# Substitutions at an antibody interface with a molybdopterin synthase sulfur carrier subunit

## The surface covered

The antibody covers a mixed surface on the molybdopterin synthase sulfur carrier subunit from Paracoccaceae: a loop and the start of a helix near the N-terminus, a nearby strand, and the strand and tail leading to the C-terminus. The target is a small ubiquitin-like protein that carries sulfur for molybdenum cofactor synthesis.

Target sequence: MVEINLWSGLRRLAGDQVVIPVTGSTVRAILDALVAAHPALAPVIKAGVSVSVNGEIVTDLNAPVAETDEVYLIQRIKGG

Starting antibody, heavy chain (HC) and light chain (LC) variable domains: VH: EVQLVESGGGLVQPGGSLRLSCAASGFTFSGVDNSWVRQAPGKGLEWVATISEDGKSTYYLDSVKGRFTISRDSSKNTLYLQMNSLRAEDTAVYYCAPELYNAIMYWGQGTLVTVSS VL: DIQMTQSPSSLSASVGDRVTITCKASQNIRRSVAWYQQKPGKAPKTLIYLATLLQTGVPSRFSGSGSGTDFTLTISSLQPEDFATYFCLQNYSDPFTFGQGTKVEIK

Here is the predicted structure of the unmutated complex.
Amino acid sequence: MVEINLWSGLRRLAGDQVVIPVTGSTVRAILDALVAAHPALAPVIKAGVSVSVNGEIVTDLNAPVAETDEVYLIQRIKGG
Amino acid sequence: EVQLVESGGGLVQPGGSLRLSCAASGFTFSGVDNSWVRQAPGKGLEWVATISEDGKSTYYLDSVKGRFTISRDSSKNTLYLQMNSLRAEDTAVYYCAPELYNAIMYWGQGTLVTVSS
Amino acid sequence: DIQMTQSPSSLSASVGDRVTITCKASQNIRRSVAWYQQKPGKAPKTLIYLATLLQTGVPSRFSGSGSGTDFTLTISSLQPEDFATYFCLQNYSDPFTFGQGTKVEIK
Repeated sequence: MVEINLWSGLRRLAGDQVVIPVTGSTVRAILDALVAAHPALAPVIKAGVSVSVNGEIVTDLNAPVAETDEVYLIQRIKGG
Repeated sequence: EVQLVESGGGLVQPGGSLRLSCAASGFTFSGVDNSWVRQAPGKGLEWVATISEDGKSTYYLDSVKGRFTISRDSSKNTLYLQMNSLRAEDTAVYYCAPELYNAIMYWGQGTLVTVSS
Repeated sequence: DIQMTQSPSSLSASVGDRVTITCKASQNIRRSVAWYQQKPGKAPKTLIYLATLLQTGVPSRFSGSGSGTDFTLTISSLQPEDFATYFCLQNYSDPFTFGQGTKVEIK
């Protein structure tokens, strides 16, 4: 499974878990699996998040993700 | 552009009180954890207090617990730190520290609190 | 609480030198490390977040590495404006905690 690391605000919506294991082989697939496992995260994910894979920001939702990859959700700044 | 403006610091005698404010623009305090971090003159940074993204949980450094209260006013997009029973060791520059991008990404100028007789 | 042990506490270097600063966490904190620069009388400035990601506007001579317990900030070619104090931060769990700082001084 791919381990998705959450920032502190998301952890409280996911039972205080720091890391959520999900099944998926693309950025899109693991985000969809995350929302399916924790529906409370849906509004934040729909509003848009940035994703880091192995220390690099990934913008392509079809980018491949391996089970050994380090995946972090990064909060986007709201407003301007 | 994110901007943070701390205010409310000043000179106060031991046992006195101050209320610090942090006004934010470019993001909303609701939906992120918000903290106060302080730095005594010539010293390192020290976490003081956190209020959770929904405002329901608060956490404090042991030495300030019972004396300081962190709070937030969502309608004004402002973070507060009420400081009571101030002691000389509370002398520091106080920074508002929202957690964005899994870190403290933005810092204001800070507001100086001096506790001295 | 998670302890962040930073080393060295100070160093002297010349313009053009490669500088490395390390932080060691008392437990596995994955990549939940940030690095800050602070000059006297100024607020901290964010350099690196999530161990390796460069904040917007930070020169590429700054880089971060590490995961788990051992983390490094590297300045590949020290510039005059880089003489400052550097801190690491863990935000893996509350309370988040800082390293004690590393002062980088001109030789």

Nothing here is measured: the structures of the complexes are predicted, and the effect of each substitution on binding is judged from those models and how their interfaces score. Residues are numbered sequentially along each chain.

In the starting model, the heavy chain sits over target residues S8, R12 and Q75 to I77. HC D33 and E53 form salt bridges with target R12, while HC Y101 and Y106 rest against the apolar side chain of target I77. The light chain covers the other side. LC R30 pairs with target E3, LC R31 with target E70, and LC L50 and L53 lie against target Y72, I74 and I57. The patch therefore offers positive charge to the heavy chain, negative charge to the light chain, and greasy or aromatic side chains to both. This starting design is the first current lead.

## LC S32A/L50E

The LC S32A/L50E mutant is far less likely to bind than the current lead, by the model, and the lead stays. S32, in CDR-L1, only grazes target Y72. L50, in CDR-L2, lies against target Y72 and I74. The mutant is not placed with confidence, so its new contacts cannot be read. A charged glutamate probably suits the apolar surface around I74 poorly, but the two substitutions are not separated and neither can be blamed alone.

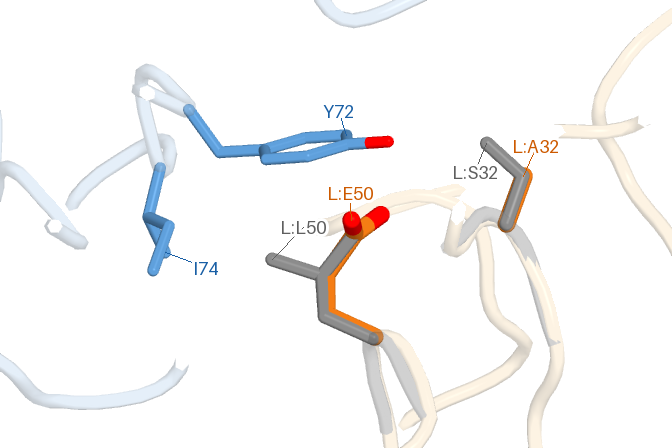
LC L50E and S32A laid onto the earlier design's pose, with the old side chains gray, the new ones orange and target residues Y72 and I74 blue. Throughout, dashed lines are the polar contacts of just the one model drawn; the text counts only contacts that most of the models share.

## LC L53I

The LC L53I mutant is about as likely to bind as the current lead, by the model, and is not carried forward. L53, in CDR-L2, rests against target I57; isoleucine keeps that contact and also meets target G55. Elsewhere, HC N102 gains a side-chain hydrogen bond to the backbone of target L73, and HC E53 loses some packing against target R12. The neutral result probably reflects how alike the two side chains are: both are apolar and of similar size.

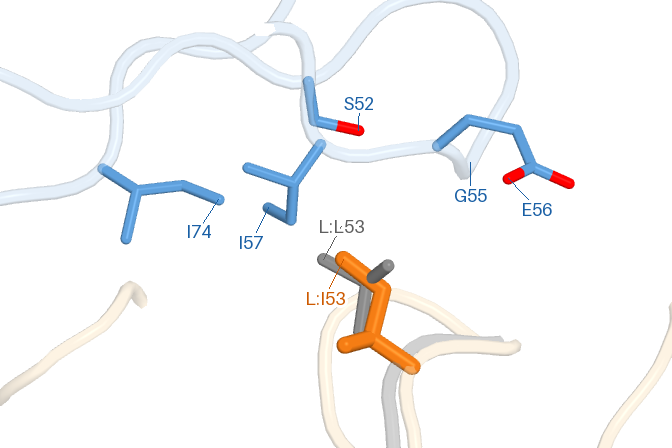
LC L53I beside target residues S52, G55, E56, I57 and I74.

## HC V32Y

The HC V32Y mutant is more likely to bind than the current lead, by the model, and becomes the new lead. V32, in CDR-H1, has only marginal contact with target Q75. Tyrosine lies against Q75, and its side chain hydrogen-bonds to the backbone of target R76 and K78. The salt bridge between HC E53 and target R12 disappears from this model, so the change is not all gain. The likely benefit is that tyrosine is larger than valine and also polar at its tip, which lets it use a stretch of target that valine leaves almost untouched.

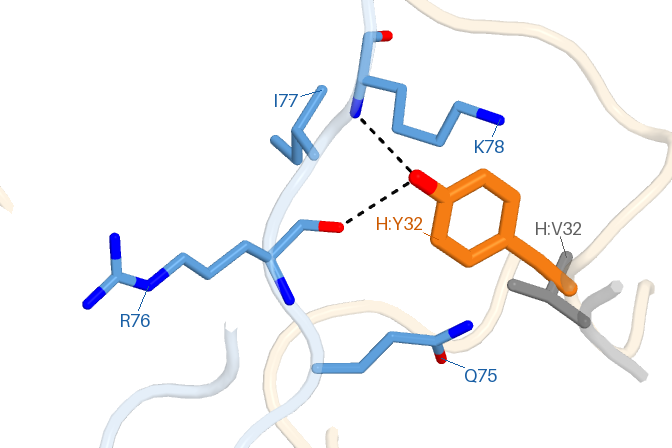
HC V32Y beside target residues Q75, R76, I77 and K78.

## LC S32Y

The LC S32Y substitution is predicted to be strongly helpful, and it joins HC Y32 in the current lead. Serine at this CDR-L1 position hardly meets target Y72. Tyrosine packs against Y72, and its side chain hydrogen-bonds to the backbone of target L6. The model also regains the salt bridge between HC E53 and target R12, and LC R30 adds a hydrogen bond to target N5. A large aromatic side chain probably fills space beside Y72 that serine is too small to use.

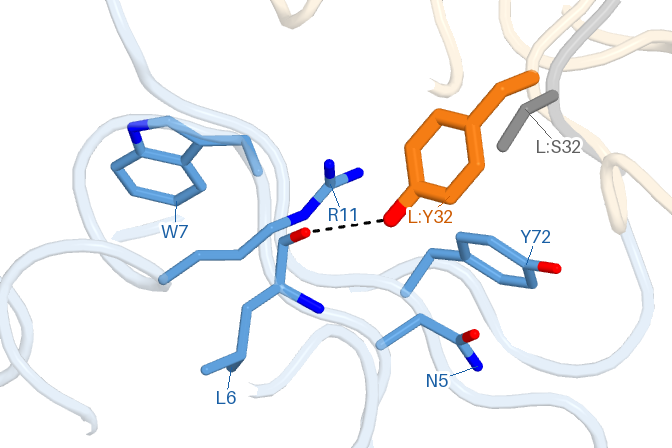
LC S32Y beside target residues N5, L6, W7, R11 and Y72.

## HC S52A/LC R31W

The HC S52A/LC R31W mutant is far less likely to bind, by the model, and the current lead stays. S52, in CDR-H2, is only lightly in touch with target R12. R31, in CDR-L1, does more: it forms a salt bridge with target E70, packs against E70 and Y72, and hydrogen-bonds to Y72 through its own backbone. The mutant has no reliable placement, so what replaces these contacts is unknown. Tryptophan cannot keep the charge pairing with E70, and its bulk may be hard to fit, but the pair leaves the cause open.

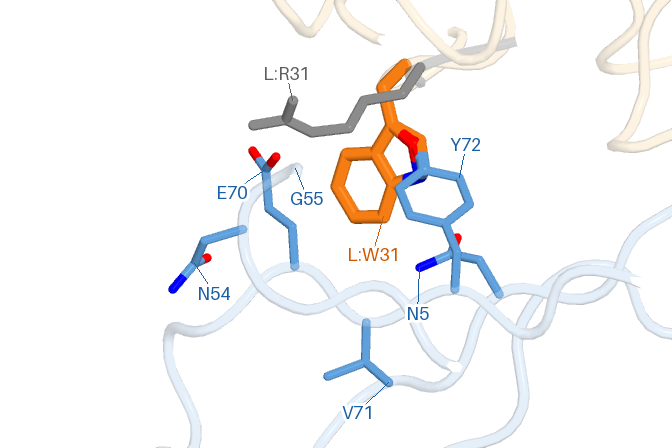
LC R31W beside target residues N5, N54, G55, E70, V71 and Y72.

## LC Y92F

The LC Y92F substitution is predicted to be harmless, and the current lead is kept without it. Y92, in CDR-L3, hydrogen-bonds to target R11 through its backbone. Phenylalanine preserves that bond and packs against target V18. The two residues differ only by a hydroxyl group, which makes no listed contact with the target, so its removal probably costs little.

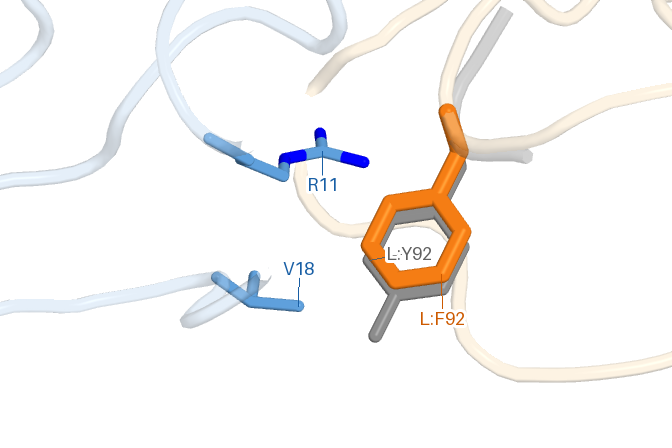
LC Y92F beside target residues R11 and V18.

## LC R31K/Y92F

The LC R31K/Y92F mutant is roughly level with the current lead in predicted binding, and is not carried forward. K31 keeps the salt bridge with target E70, the backbone hydrogen bond to target Y72 and the packing against Y72, losing only the packing against E70. F92 again keeps its backbone bond to target R11 and meets V18. One contact drops out elsewhere, the side-chain hydrogen bond from LC T52 to the backbone of target G55. Lysine and arginine are both positively charged, which plausibly explains why the exchange is tolerated.

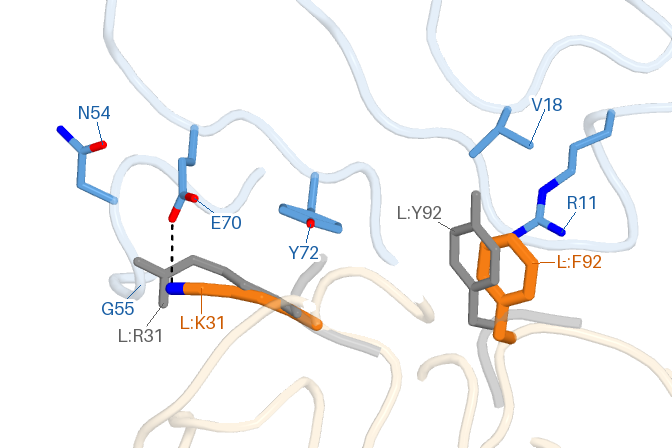
LC R31K and Y92F beside target residues R11, V18, N54, G55, E70 and Y72.

## LC R31G

The LC R31G mutant is also about as likely to bind as the current lead, by the model, and the lead stays. Glycine has no side chain to offer, so the salt bridge with target E70 and the packing against E70 and Y72 are gone. What remains is the hydrogen bond from the residue's backbone to target Y72. The charge pair with E70 therefore seems dispensable in the model, perhaps because it lies among many other contacts.

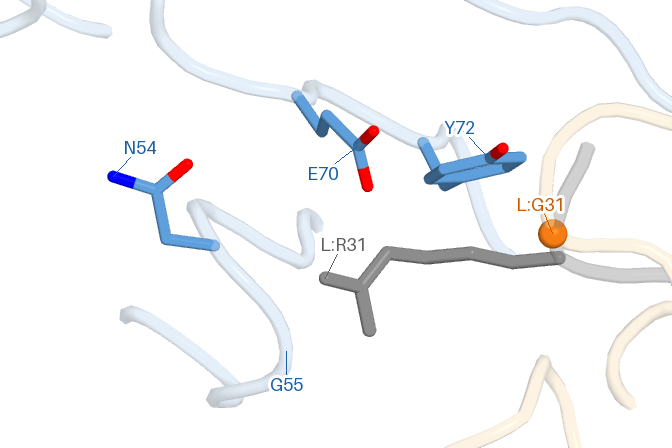
LC R31G beside target residues N54, G55, E70 and Y72.

## HC N102Y

The HC N102Y substitution is predicted to be harmful, and the current lead keeps asparagine. N102, in CDR-H3, packs against target W7 and hydrogen-bonds through its side chain to the backbone of L73. Tyrosine gains contacts: hydrogen bonds to the backbone of N5, W7 and L73, and packing against L6, W7, Y72 and L73. HC E53, HC Y101 and LC Y32 each gain one as well, while the backbone hydrogen bond from HC G31 to target Q75 is lost. The contacts do not explain this result; more of them does not mean a better prediction.

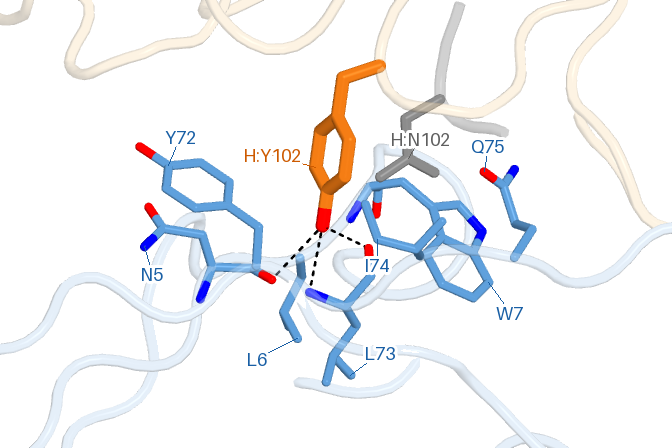
HC N102Y beside target residues N5, L6, W7, Y72, L73, I74 and Q75.

## HC G26D/LC L53A

The HC G26D/LC L53A mutant is far less likely to bind than the current lead, by the model, and is dropped. G26, in CDR-H1, lies at the margin near target I77, and aspartate there has no lasting contact with the target. L53 packs against target E56 and I57, whereas alanine reaches neither. HC Y101 gains packing against Q75, which does not offset the result. Alanine is probably too short to cover I57, but the aspartate may matter too.

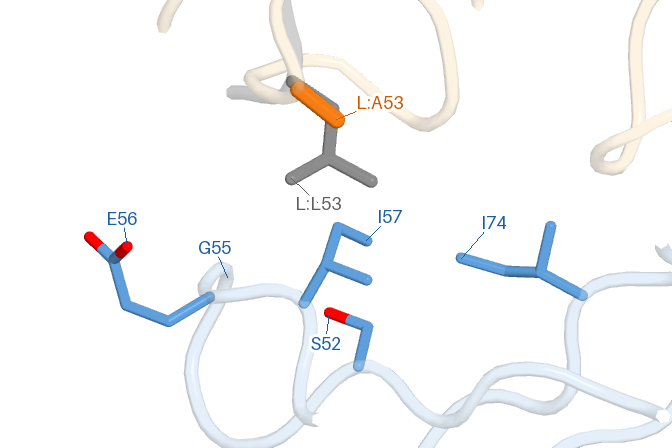
LC L53A beside target residues S52, G55, E56, I57 and I74.

## HC L100A/LC Y92F

The HC L100A/LC Y92F mutant is more likely to bind, by the model, and both substitutions enter the current lead. L100, in CDR-H3, packs against target I77; alanine has only slight contact with Q75 and I77. HC F27 now packs against I77, while HC N102 gives up its packing against W7. F92 keeps the backbone hydrogen bond to target R11. Because Y92F alone is neutral against this same lead, the gain points to L100A or to the combination. The smaller alanine may make room for F27 at I77.

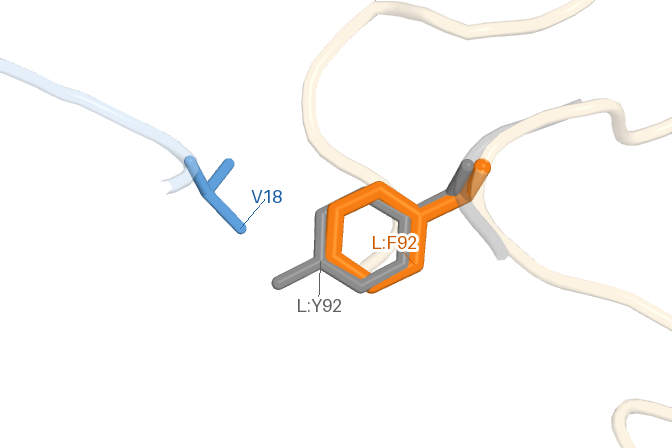
LC Y92F beside target residue V18.

## LC D94E

The LC D94E mutant is more likely to bind than the current lead, by the model, and becomes the new lead. Residue 94 is in CDR-L3, and neither aspartate nor glutamate has a steady contact with the target. Both are negatively charged, with glutamate slightly longer. The contacts give no reason for the improvement.

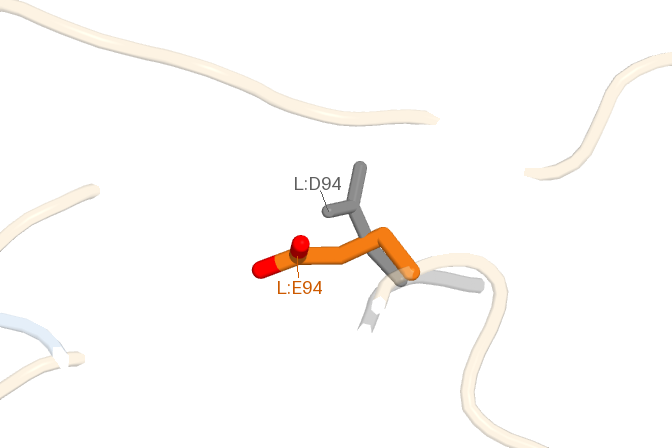
LC D94E, with no target residue close enough to be drawn.

## LC R30M/L53A

The LC R30M/L53A mutant is far less likely to bind, by the model, and the current lead stays. R30, in CDR-L1, forms a salt bridge with target E3 and a hydrogen bond to N5. Methionine gives up both and packs against V18 and V19 instead. A53 again loses the contacts with E56 and I57, and HC N102 loses its packing against I74. An uncharged side chain cannot answer the charge of E3, which may contribute, though the two losses are not separated.

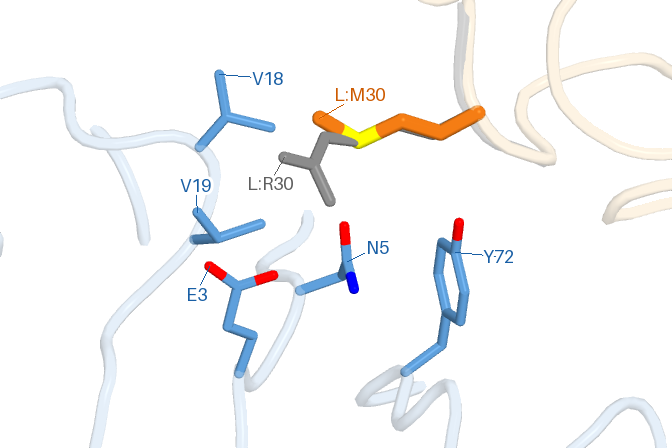
LC R30M beside target residues E3, N5, V18, V19 and Y72.

## HC Y32E

The HC Y32E substitution is predicted to be harmful, and tyrosine stays in the current lead. Y32 packs against target Q75, R76 and I77 and hydrogen-bonds to the backbone of R76 and K78. Glutamate only skims this stretch and forms no salt bridge with R76 or K78, despite their positive charge. HC F27, S52 and Y101 each lose a contact too, while HC N102 regains W7. The loss of the broad aromatic ring probably matters more here than the added negative charge.

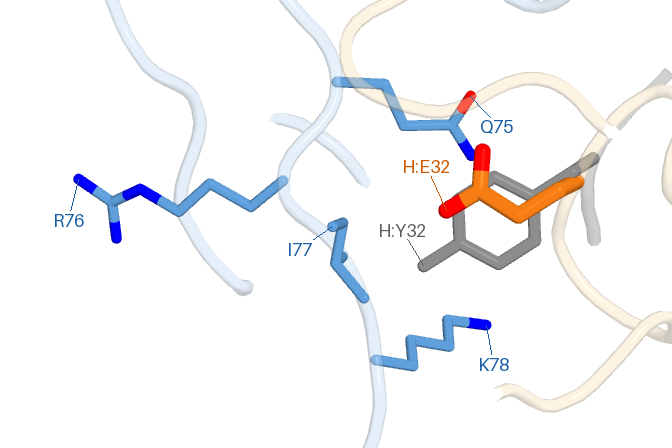
HC Y32E beside target residues Q75, R76, I77 and K78.

## HC F27A/Y32W

The HC F27A/Y32W mutant is less likely to bind than the current lead, by the model, and is not kept. F27, in CDR-H1, packs against target I77; alanine leaves only faint contact with K78 and G80. W32 still packs against I77 but loses the contacts with Q75 and R76 and the hydrogen bonds to the backbone of R76 and K78. HC Y101 and N102 also lose contacts, and a new backbone bond from HC G26 to G80 does not compensate. Reduced apolar cover and lost hydrogen bonds both fit the result, but their shares are unknown.

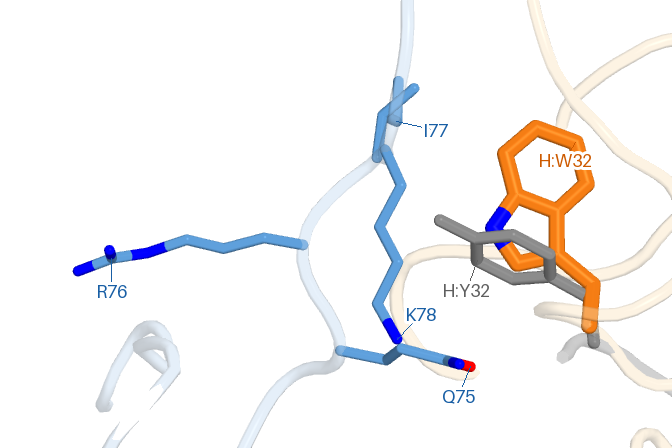
HC Y32W beside target residues Q75, R76, I77 and K78.

## LC Y32L

The LC Y32L substitution is predicted to be harmless, and the current lead keeps tyrosine. Y32 hydrogen-bonds to the backbone of target L6 and to R11, and packs against Y72. Leucine keeps only the packing against Y72, and HC N102 loses its contact with I74. Bulk against Y72 is probably the more important part of this position's role, since leucine holds its place without the hydrogen bonds.

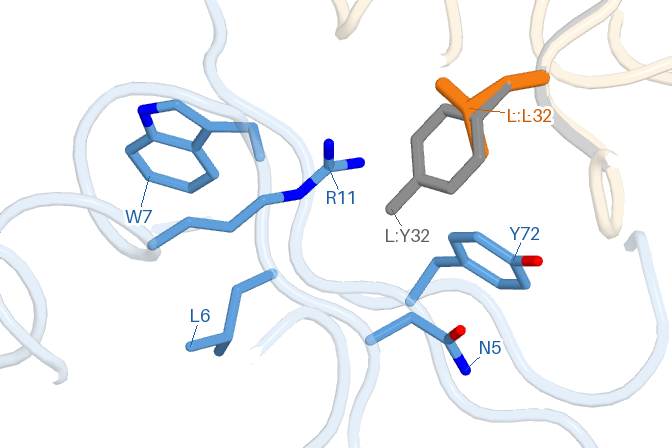
LC Y32L beside target residues N5, L6, W7, R11 and Y72.

## The final lead

The best design carries HC V32Y/L100A and LC S32Y/Y92F/D94E. It is far more likely to bind than the starting antibody, by the model, and its interface is predicted with confidence.

Final antibody, heavy and light chain variable domains: VH: EVQLVESGGGLVQPGGSLRLSCAASGFTFSGYDNSWVRQAPGKGLEWVATISEDGKSTYYLDSVKGRFTISRDSSKNTLYLQMNSLRAEDTAVYYCAPEAYNAIMYWGQGTLVTVSS VL: DIQMTQSPSSLSASVGDRVTITCKASQNIRRYVAWYQQKPGKAPKTLIYLATLLQTGVPSRFSGSGSGTDFTLTISSLQPEDFATYFCLQNFSEPFTFGQGTKVEIK

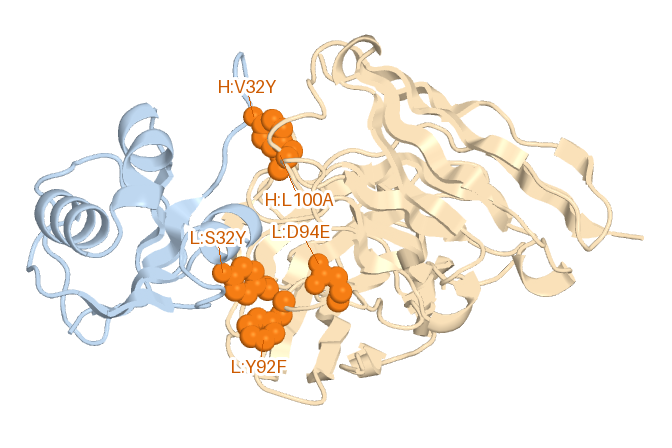
The whole final complex, with the target pale blue, the binder pale orange and the side chains that differ from the start shown as orange spheres.

## What this target wants from a binder

The predictions favor tyrosine at HC 32, where it covers target Q75 to I77 and bonds to the backbone of R76 and K78. Valine and glutamate do worse there, as does tryptophan when paired with F27A. At LC 32 they favor a large side chain against target Y72: tyrosine and leucine score alike, and serine is much too small.

Apolar side chains appear to suit the CDR-L2 contacts. At LC 53, leucine and isoleucine are equivalent, while alanine appears only in failing pairs. At LC 50, leucine faces Y72 and I74, and glutamate fails alongside S32A. Arginine at LC 30 matches target E3, though its replacement is tested only together with L53A.

Some positions are more forgiving. LC 31 accepts arginine, lysine or glycine, while tryptophan fails in a pair. LC 92 accepts tyrosine or phenylalanine, as its bond to target R11 comes from the backbone. In CDR-H3, asparagine is favored over tyrosine at HC 102, and alanine is accepted at HC 100. HC D33 and E53 offer acids to target R12, but neither is varied, so their importance remains an inference.

The main things to avoid are charge against the apolar patch, short side chains where I57 or Y72 needs cover, and extra bulk at HC 102. Contact counting alone is a poor guide: N102Y gains contacts and loses ground, while D94E improves the prediction without touching the target.